# A nanobody interface with a RelE/ParE family toxin

The target was a Bacteroidota toxin of the RelE/ParE family, from a type II toxin-antitoxin system, and the sequence used may represent only one domain. The site comprised a helical surface and the loops beside it, and the binder was a 116-residue nanobody, numbered here sequentially along its chain. All structures and changes in binding came from computer prediction, and none was measured.

Target sequence: MIVSFGHKGLKSFFEKGDSKRLNSSHVEKIRNILARLSSAKDLRDMNYPGSNLHPLKKPPFRGFYSVNVSGNYRIVFRFENGDAYDVDYLDTH

Starting nanobody: QVQLQESGGGLVQAGGSLRLSCVASGRLESDAGTVWFRQAPGKERKFVAAIRDDRTNYAESVKGRFTISRDNAKNTVHLQMNSLKPEDTAVYYCHSFEFSPKKDYWGKGTQVTVSS

The predicted pose of the binder on its target:
Amino acid sequence: MIVSFGHKGLKSFFEKGDSKRLNSSHVEKIRNILARLSSAKDLRDMNYPGSNLHPLKKPPFRGFYSVNVSGNYRIVFRFENGDAYDVDYLDTH
Amino acid sequence: QVQLQESGGGLVQAGGSLRLSCVASGRLESDAGTVWFRQAPGKERKFVAAIRDDRTNYAESVKGRFTISRDNAKNTVHLQMNSLKPEDTAVYYCHSFEFSPKKDYWGKGTQVTVSS
């Protein structure tokens, strides 16, 4: 279950359908990533082809995991006991 | 090959109830996840509710009014919608996904219209 968002635009998109703060070409992929994350029981559920699931090792996201959106964009999150926290949307340029 | 079919939409007065169904026509893995989305005219699809096994979650706007459930014997997921409001008017889509192998499936949607 997604418990919290670290990104207001991502939260608004997931809860209200407002995509103004997101790259418009990523909207469908972000929706599908968040749907999968909301139903994930453990971290391996996010290890699907093309996700490049991996832990982040640098501040401020040490202890987070990353999955690819497209290009330099990522969805990052903490994951504990079947729940996702501080879900964020990053441009890694 | 799996196909999803939504049903149970229609026209209902505010305060009324509808029960949507999402039926898979093929075999899904037993722990497949299912999510309901809805799309109002001119808006993006937004999350409504999700179920996997016995775990459920809901959008804040529908908590306490909507209930998602699964009937594995019939390969069907239901969305019970109570205390309907005009702002619940949308096309409702189901989306199922498998985790090994990774596969995603979408339904064609069912229209829900709530009149005041």

In the starting model, the nanobody's framework lay against target Phe14 and Arg31, CDR2 reached target Met1, Lys41 and Asp83, and CDR3 covered target Arg36 and Ser39. Each variant carried swaps in the nanobody and was compared with the parent sequence, the best design up to that point.

## The surface around target Ser39 and Lys41

T56K + F97Y was predicted to be damaging. Binder Thr56 had only grazed target Met1, whereas Phe97 had rested on target Ala35, Arg36 and Ser39. The variant could not be placed reliably, so neither the added charge nor the added hydroxyl could be singled out.

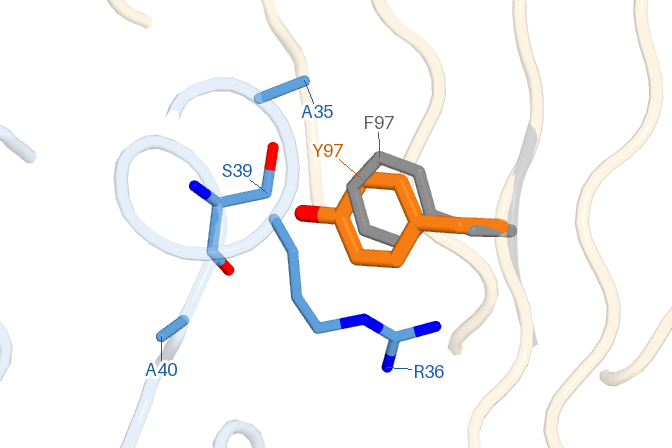
F97Y overlaid on the earlier pose near target Ala35, Arg36, Ser39 and Ala40, with the old side chain gray, the new one orange and target residues blue. These views use one predicted model apiece and draw its polar contacts as dashes; the discussion ignores those that don't recur across predictions.

With D31N, the modelled interface deteriorated. Binder Asp31, in CDR1, had made marginal contact with target Lys41. Neutralizing it may have removed a weak attraction in this background, although the variant's position was too uncertain to confirm that.

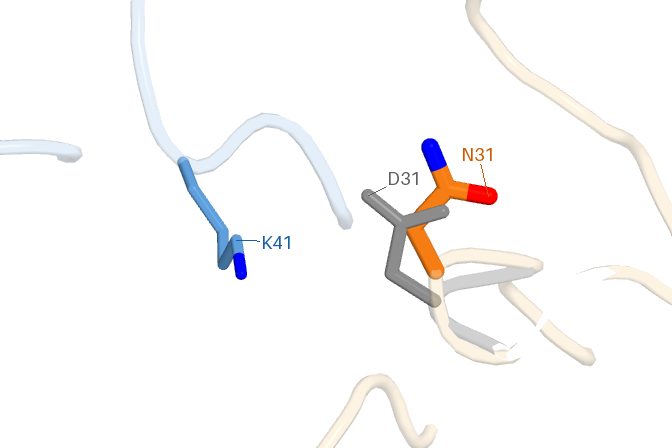
D31N beside target Lys41.

D31E + D53L was expected to give a weaker binder. Glutamate preserved the charge at position 31, but leucine could not replace the salt bridge from binder Asp53 to target Lys41. That loss was a plausible cause, though no dependable pose emerged.

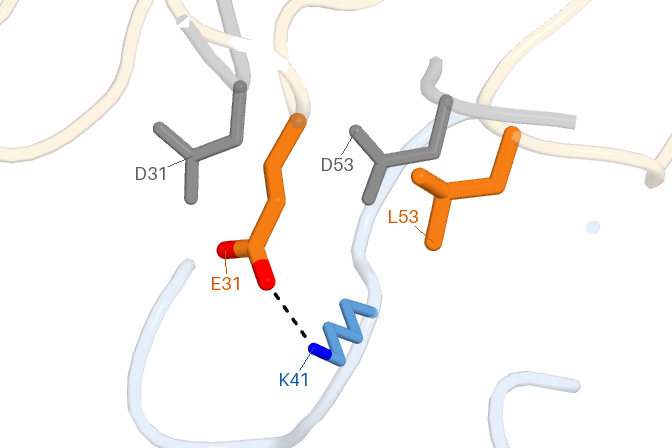
D53L and D31E with target Lys41.

## The target's N-terminus and the neighbouring helix

N57L was predicted to be strongly advantageous. Binder Asn57, in CDR2, had touched target Met1 and hydrogen-bonded to the backbone of target Ser38. Leucine instead lay against target Ile2 and Ser38, suggesting a useful nonpolar contact. Binder Ala50 and Arg55 also gained contacts, with target Ser38 and Met1 respectively, while the salt bridge from binder Asp104 to target Arg36 was lost. This variant became the parent sequence.

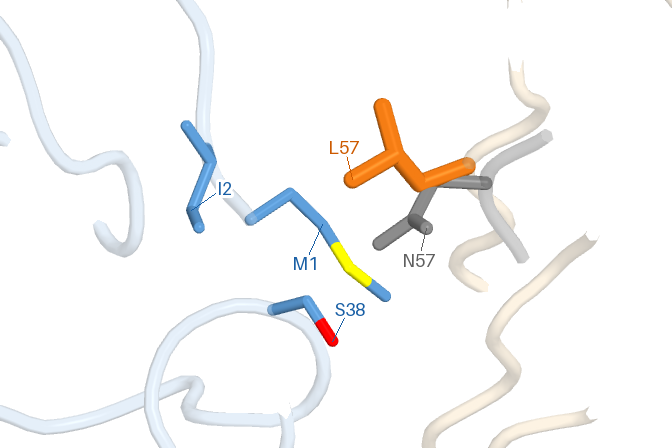
N57L among target Met1, Ile2 and Ser38.

D31Y + G33N improved the modelled interface further. Neither residue at position 31 made lasting contact with the target, but binder Asn33 reached target Ser39 and Lys41, where glycine had barely met Ser39. Binder Glu44 also gained a backbone hydrogen bond to target Gly17, although some other contacts disappeared. Filling the space at position 33 may have helped, but the swaps were not separated, and both were carried forward.

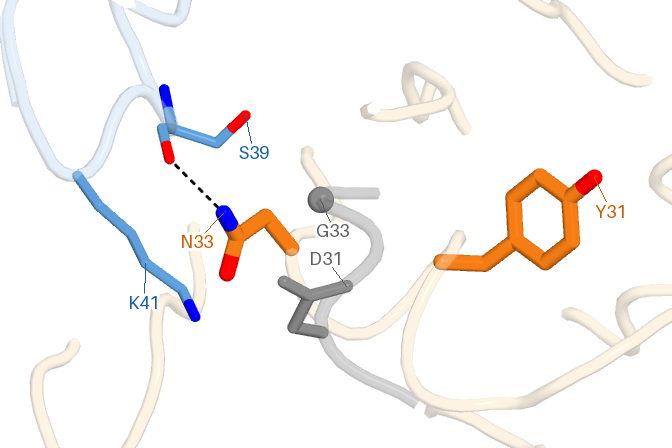
G33N and D31Y near target Ser39 and Lys41.

L57E + D104L was expected to produce a much weaker binder. In the parent sequence, Leu57 now rested on target Met1, and Asp104 had recovered its salt bridge to target Arg36. The swaps put a charge at a nonpolar contact and removed one from an ion pair, and no reliable pose remained.

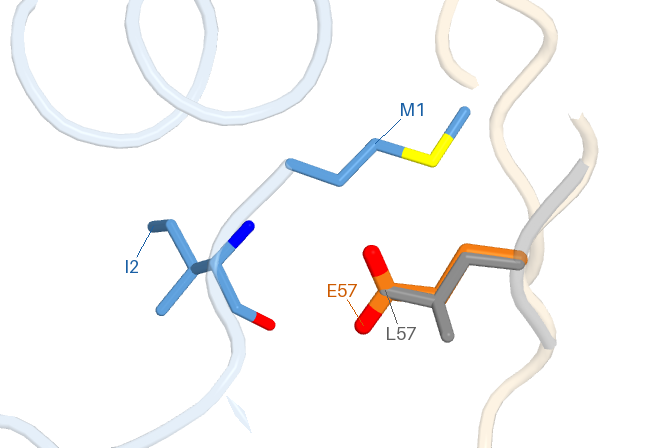
L57E overlaid on the earlier pose beside target Met1 and Ile2.

F97Q + D104S was predicted to be severely damaging. Binder Phe97 had spanned target Arg36, Ser39, Ala40 and Asp45. Glutamine retained part of this footprint and hydrogen-bonded to Ser39 and the Arg36 backbone, while binder Ser104 touched Arg36 without a salt bridge. The new hydrogen bonds apparently could not compensate for losing the ring and the charge together.

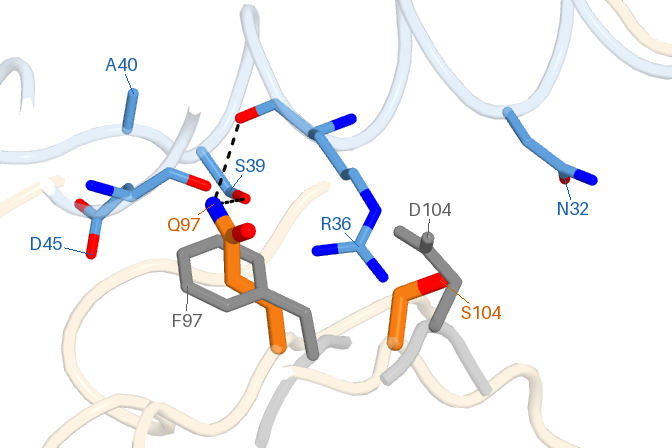
F97Q and D104S with target Asn32, Arg36, Ser39, Ala40 and Asp45.

Y31N + L57N was expected to yield a stronger binder. Position 31 still had no persistent contact, and the restored Asn57 touched target Met1 as leucine had. Elsewhere, binder Arg55 gained contact with Met1, and Lys102 gained target Pro49 while losing a hydrogen bond to the backbone of target Arg44. These shifts did not clearly explain the gain. Asn31 had been unfavorable earlier and Leu57 favorable, so their effects probably depended on the surrounding sequence. This variant became the new parent sequence.

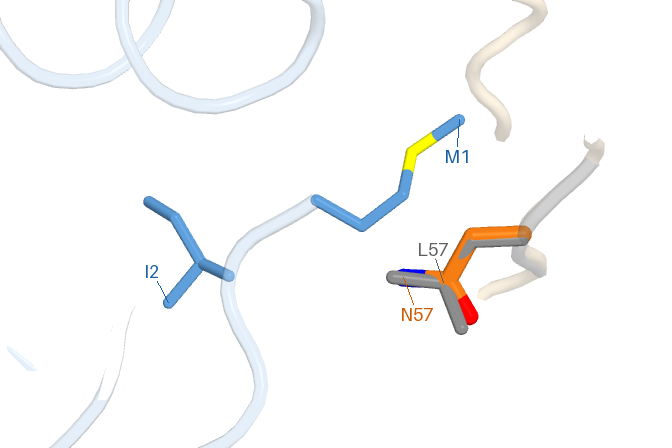
L57N next to target Met1 and Ile2.

## Contacts with target Met1, Arg36 and Asp83

Under A50L + D104L, the modelled interface deteriorated sharply. Binder Ala50 had fitted against target Met1, where leucine may have been too large, and Leu104 could not pair with the charge of target Arg36. The pose was too uncertain to distinguish these explanations.

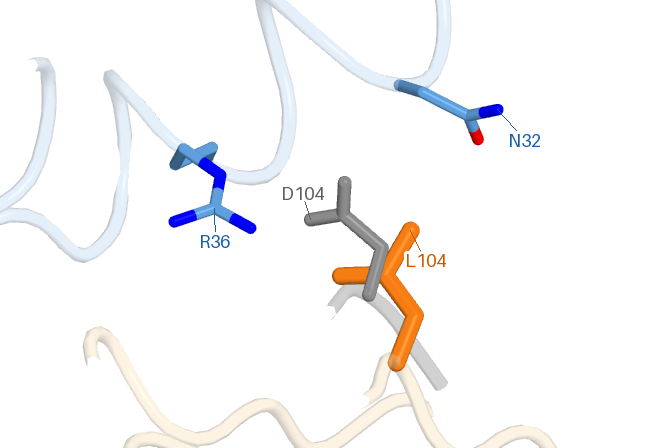
D104L near target Asn32 and Arg36.

T34M + F97Y was predicted to weaken binding. Binder Thr34 had brushed target Ser39, and methionine found no stable partner. Binder Tyr97 hydrogen-bonded to target Asp45 and stayed on Arg36, but lost the phenylalanine's contacts with Ser39 and Ala40. The hydroxyl may have drawn the ring away from its seat, though a contribution from Met34 was not excluded.

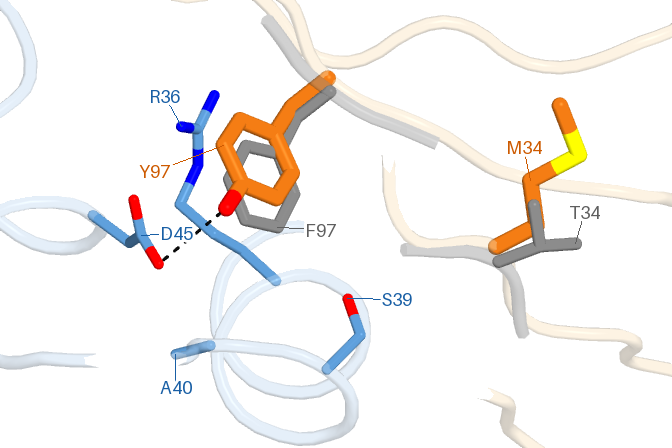
F97Y and T34M with target Arg36, Ser39, Ala40 and Asp45.

A much weaker binder was expected from N57Y + F97Q. Tyrosine added bulk where binder Asn57 had met target Met1, and glutamine removed the ring that covered target Arg36, Ser39, Ala40 and Asp45. Either could have contributed, and the binder's placement was unresolved.

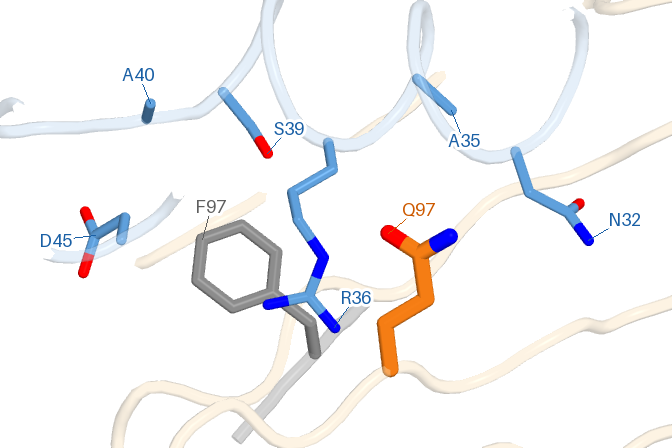
F97Q amid target Asn32, Ala35, Arg36, Ser39, Ala40 and Asp45.

R55N was predicted to be highly damaging. Binder Arg55 had lain on target Met1, hydrogen-bonded to the backbone of target Asn81 and formed a salt bridge with target Asp83. The short, neutral asparagine gave no convincing pose, and this single swap suggested that reach, positive charge or both mattered here.

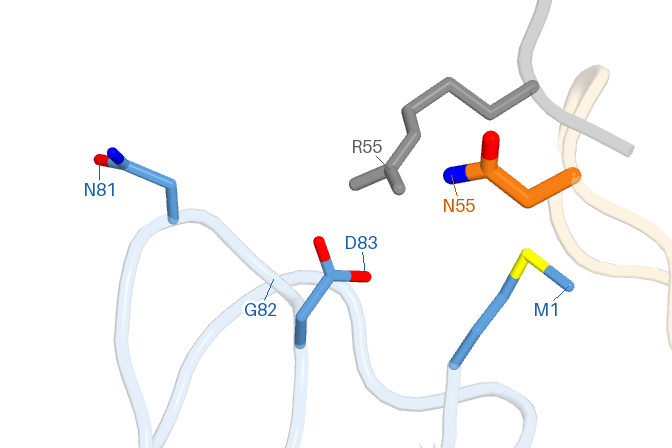
R55N with target Met1, Asn81, Gly82 and Asp83.

V35W + F97R greatly worsened the modelled interface. Tryptophan may have crowded the space where binder Val35 met target Ser38, and arginine would have brought a like charge toward target Arg36. Without a trustworthy pose, both remained inferences.

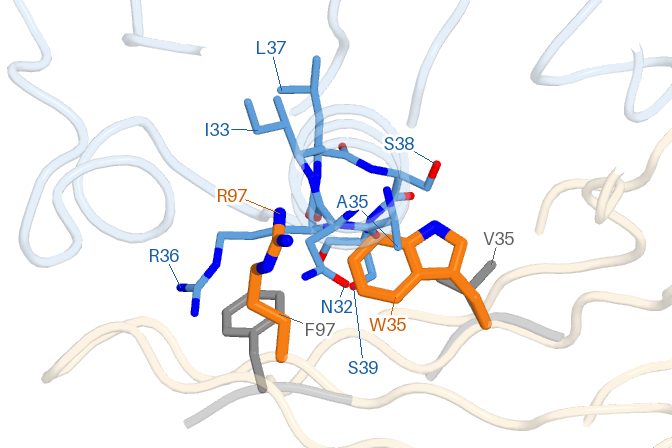
F97R and V35W overlaid on the earlier pose along target Ala35, Arg36, Ser38 and Ser39.

## The target loops at Ala40 and Gly82

R55K + T56L was predicted to be tolerated. Binder Lys55 only skimmed the arginine's partners, target Met1, Asn81 and Asp83, while Leu56 stayed as peripheral as threonine. Set against the asparagine result, this suggested that a long, positive side chain could suffice without the full hydrogen bonding of arginine. The parent sequence was retained.

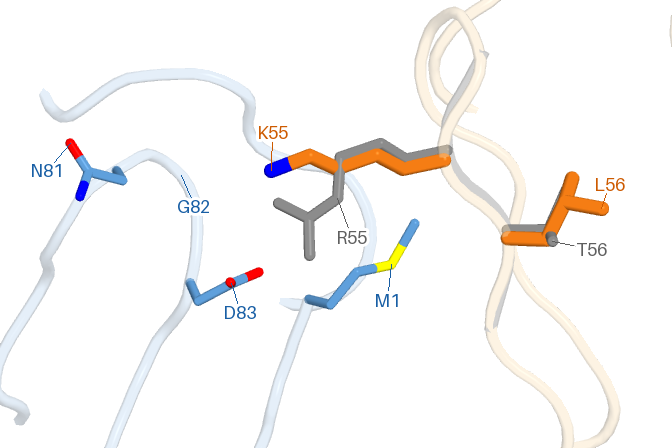
R55K and T56L near target Met1, Asn81, Gly82 and Asp83.

For N33D + E98L, binding was expected to be far weaker. Binder Asn33 had rested on target Ser39, and Glu98 had lightly touched target Arg36. Burying a charge at the first position or removing one at the second might have been costly, but the variant could not be positioned with confidence.

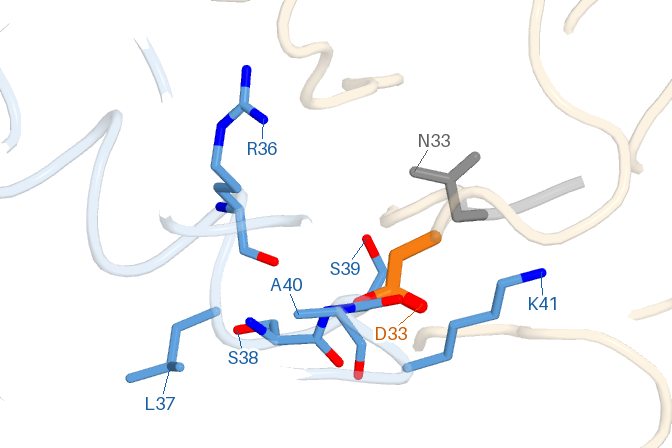
N33D overlaid on the earlier pose beside target Arg36 through Lys41.

The modelled interface deteriorated markedly with A50L + T56V. Binder Thr56 had scarcely touched target Met1 and had accepted leucine alongside Lys55, so crowding where Ala50 met Met1 was the likelier cause. No settled pose was available to check this.

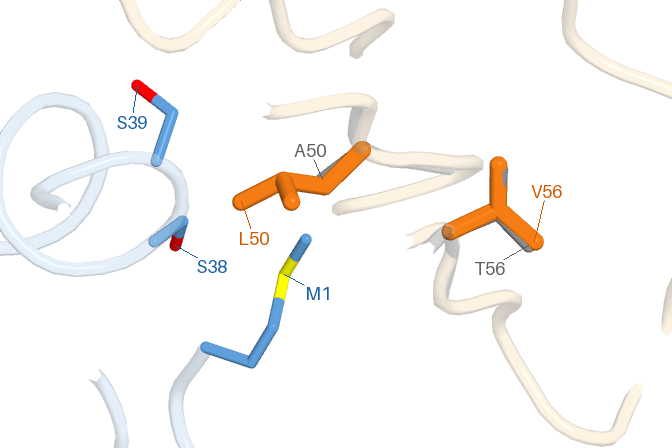
A50L and T56V overlaid on the earlier pose near target Met1, Ser38 and Ser39.

R52Y + R55Y was predicted to be very damaging. Binder Arg52 had contacted target Ser39, Lys41 and Gly82 and hydrogen-bonded to the backbones of Ala40 and Gly82, while Arg55 paired with target Asp83. Rigid, neutral tyrosines probably could not reproduce this network, and no credible pose was obtained.

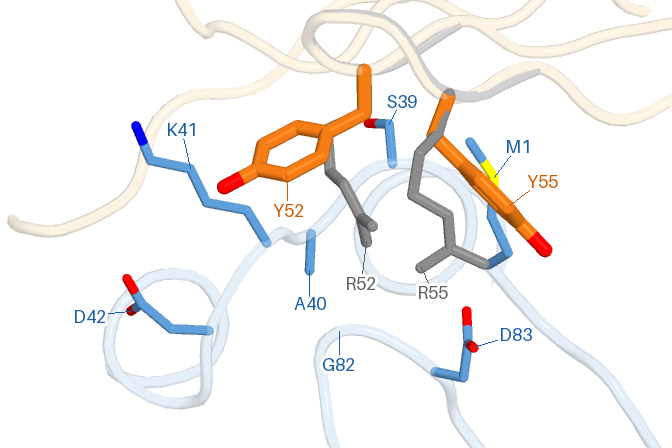
R52Y and R55Y overlaid on the earlier pose near target Met1, Ser39, Ala40, Lys41, Gly82 and Asp83.

## The interface as a whole

The best design came from Y31N + L57N and differed from the start only by D31N + G33N. It was expected to be a much stronger binder than the starting nanobody, and its interface was modelled with confidence.

Final nanobody: QVQLQESGGGLVQAGGSLRLSCVASGRLESNANTVWFRQAPGKERKFVAAIRDDRTNYAESVKGRFTISRDNAKNTVHLQMNSLKPEDTAVYYCHSFEFSPKKDYWGKGTQVTVSS

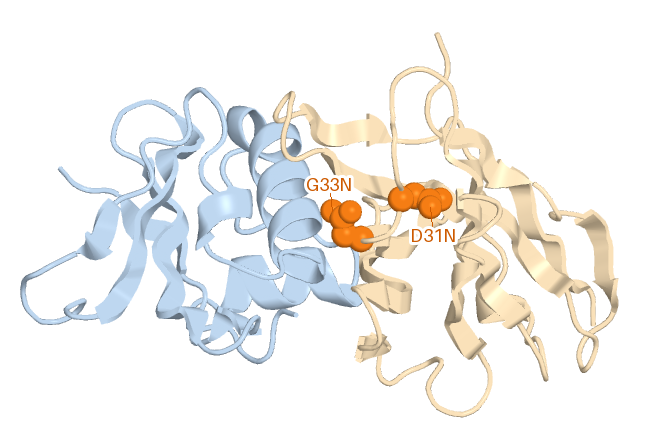
The final complex, with the target pale blue, the binder pale orange and side chains that differ from the start shown as orange spheres.

The predictions favored a long, positive side chain at binder position 55, facing target Asp83. They also favored Phe97 over target Arg36 and Ser39, Asp104 opposite target Arg36, Arg52 against the target backbone at Ala40 and Gly82, and a neutral Asn33 on target Ser39, although these positions were changed only in combinations. Position 57 accommodated asparagine or leucine according to context. The framework contacts, including binder Phe37 and Phe47 on target Phe14 and binder Glu44 with target Arg31, were never varied.

The changes to avoid, on these predictions, were a short, neutral residue at position 55 and, less certainly, added bulk at 35 or 50, an acid at 33 or 57, a more polar replacement for Phe97, and loss of the charge at 52 or 104.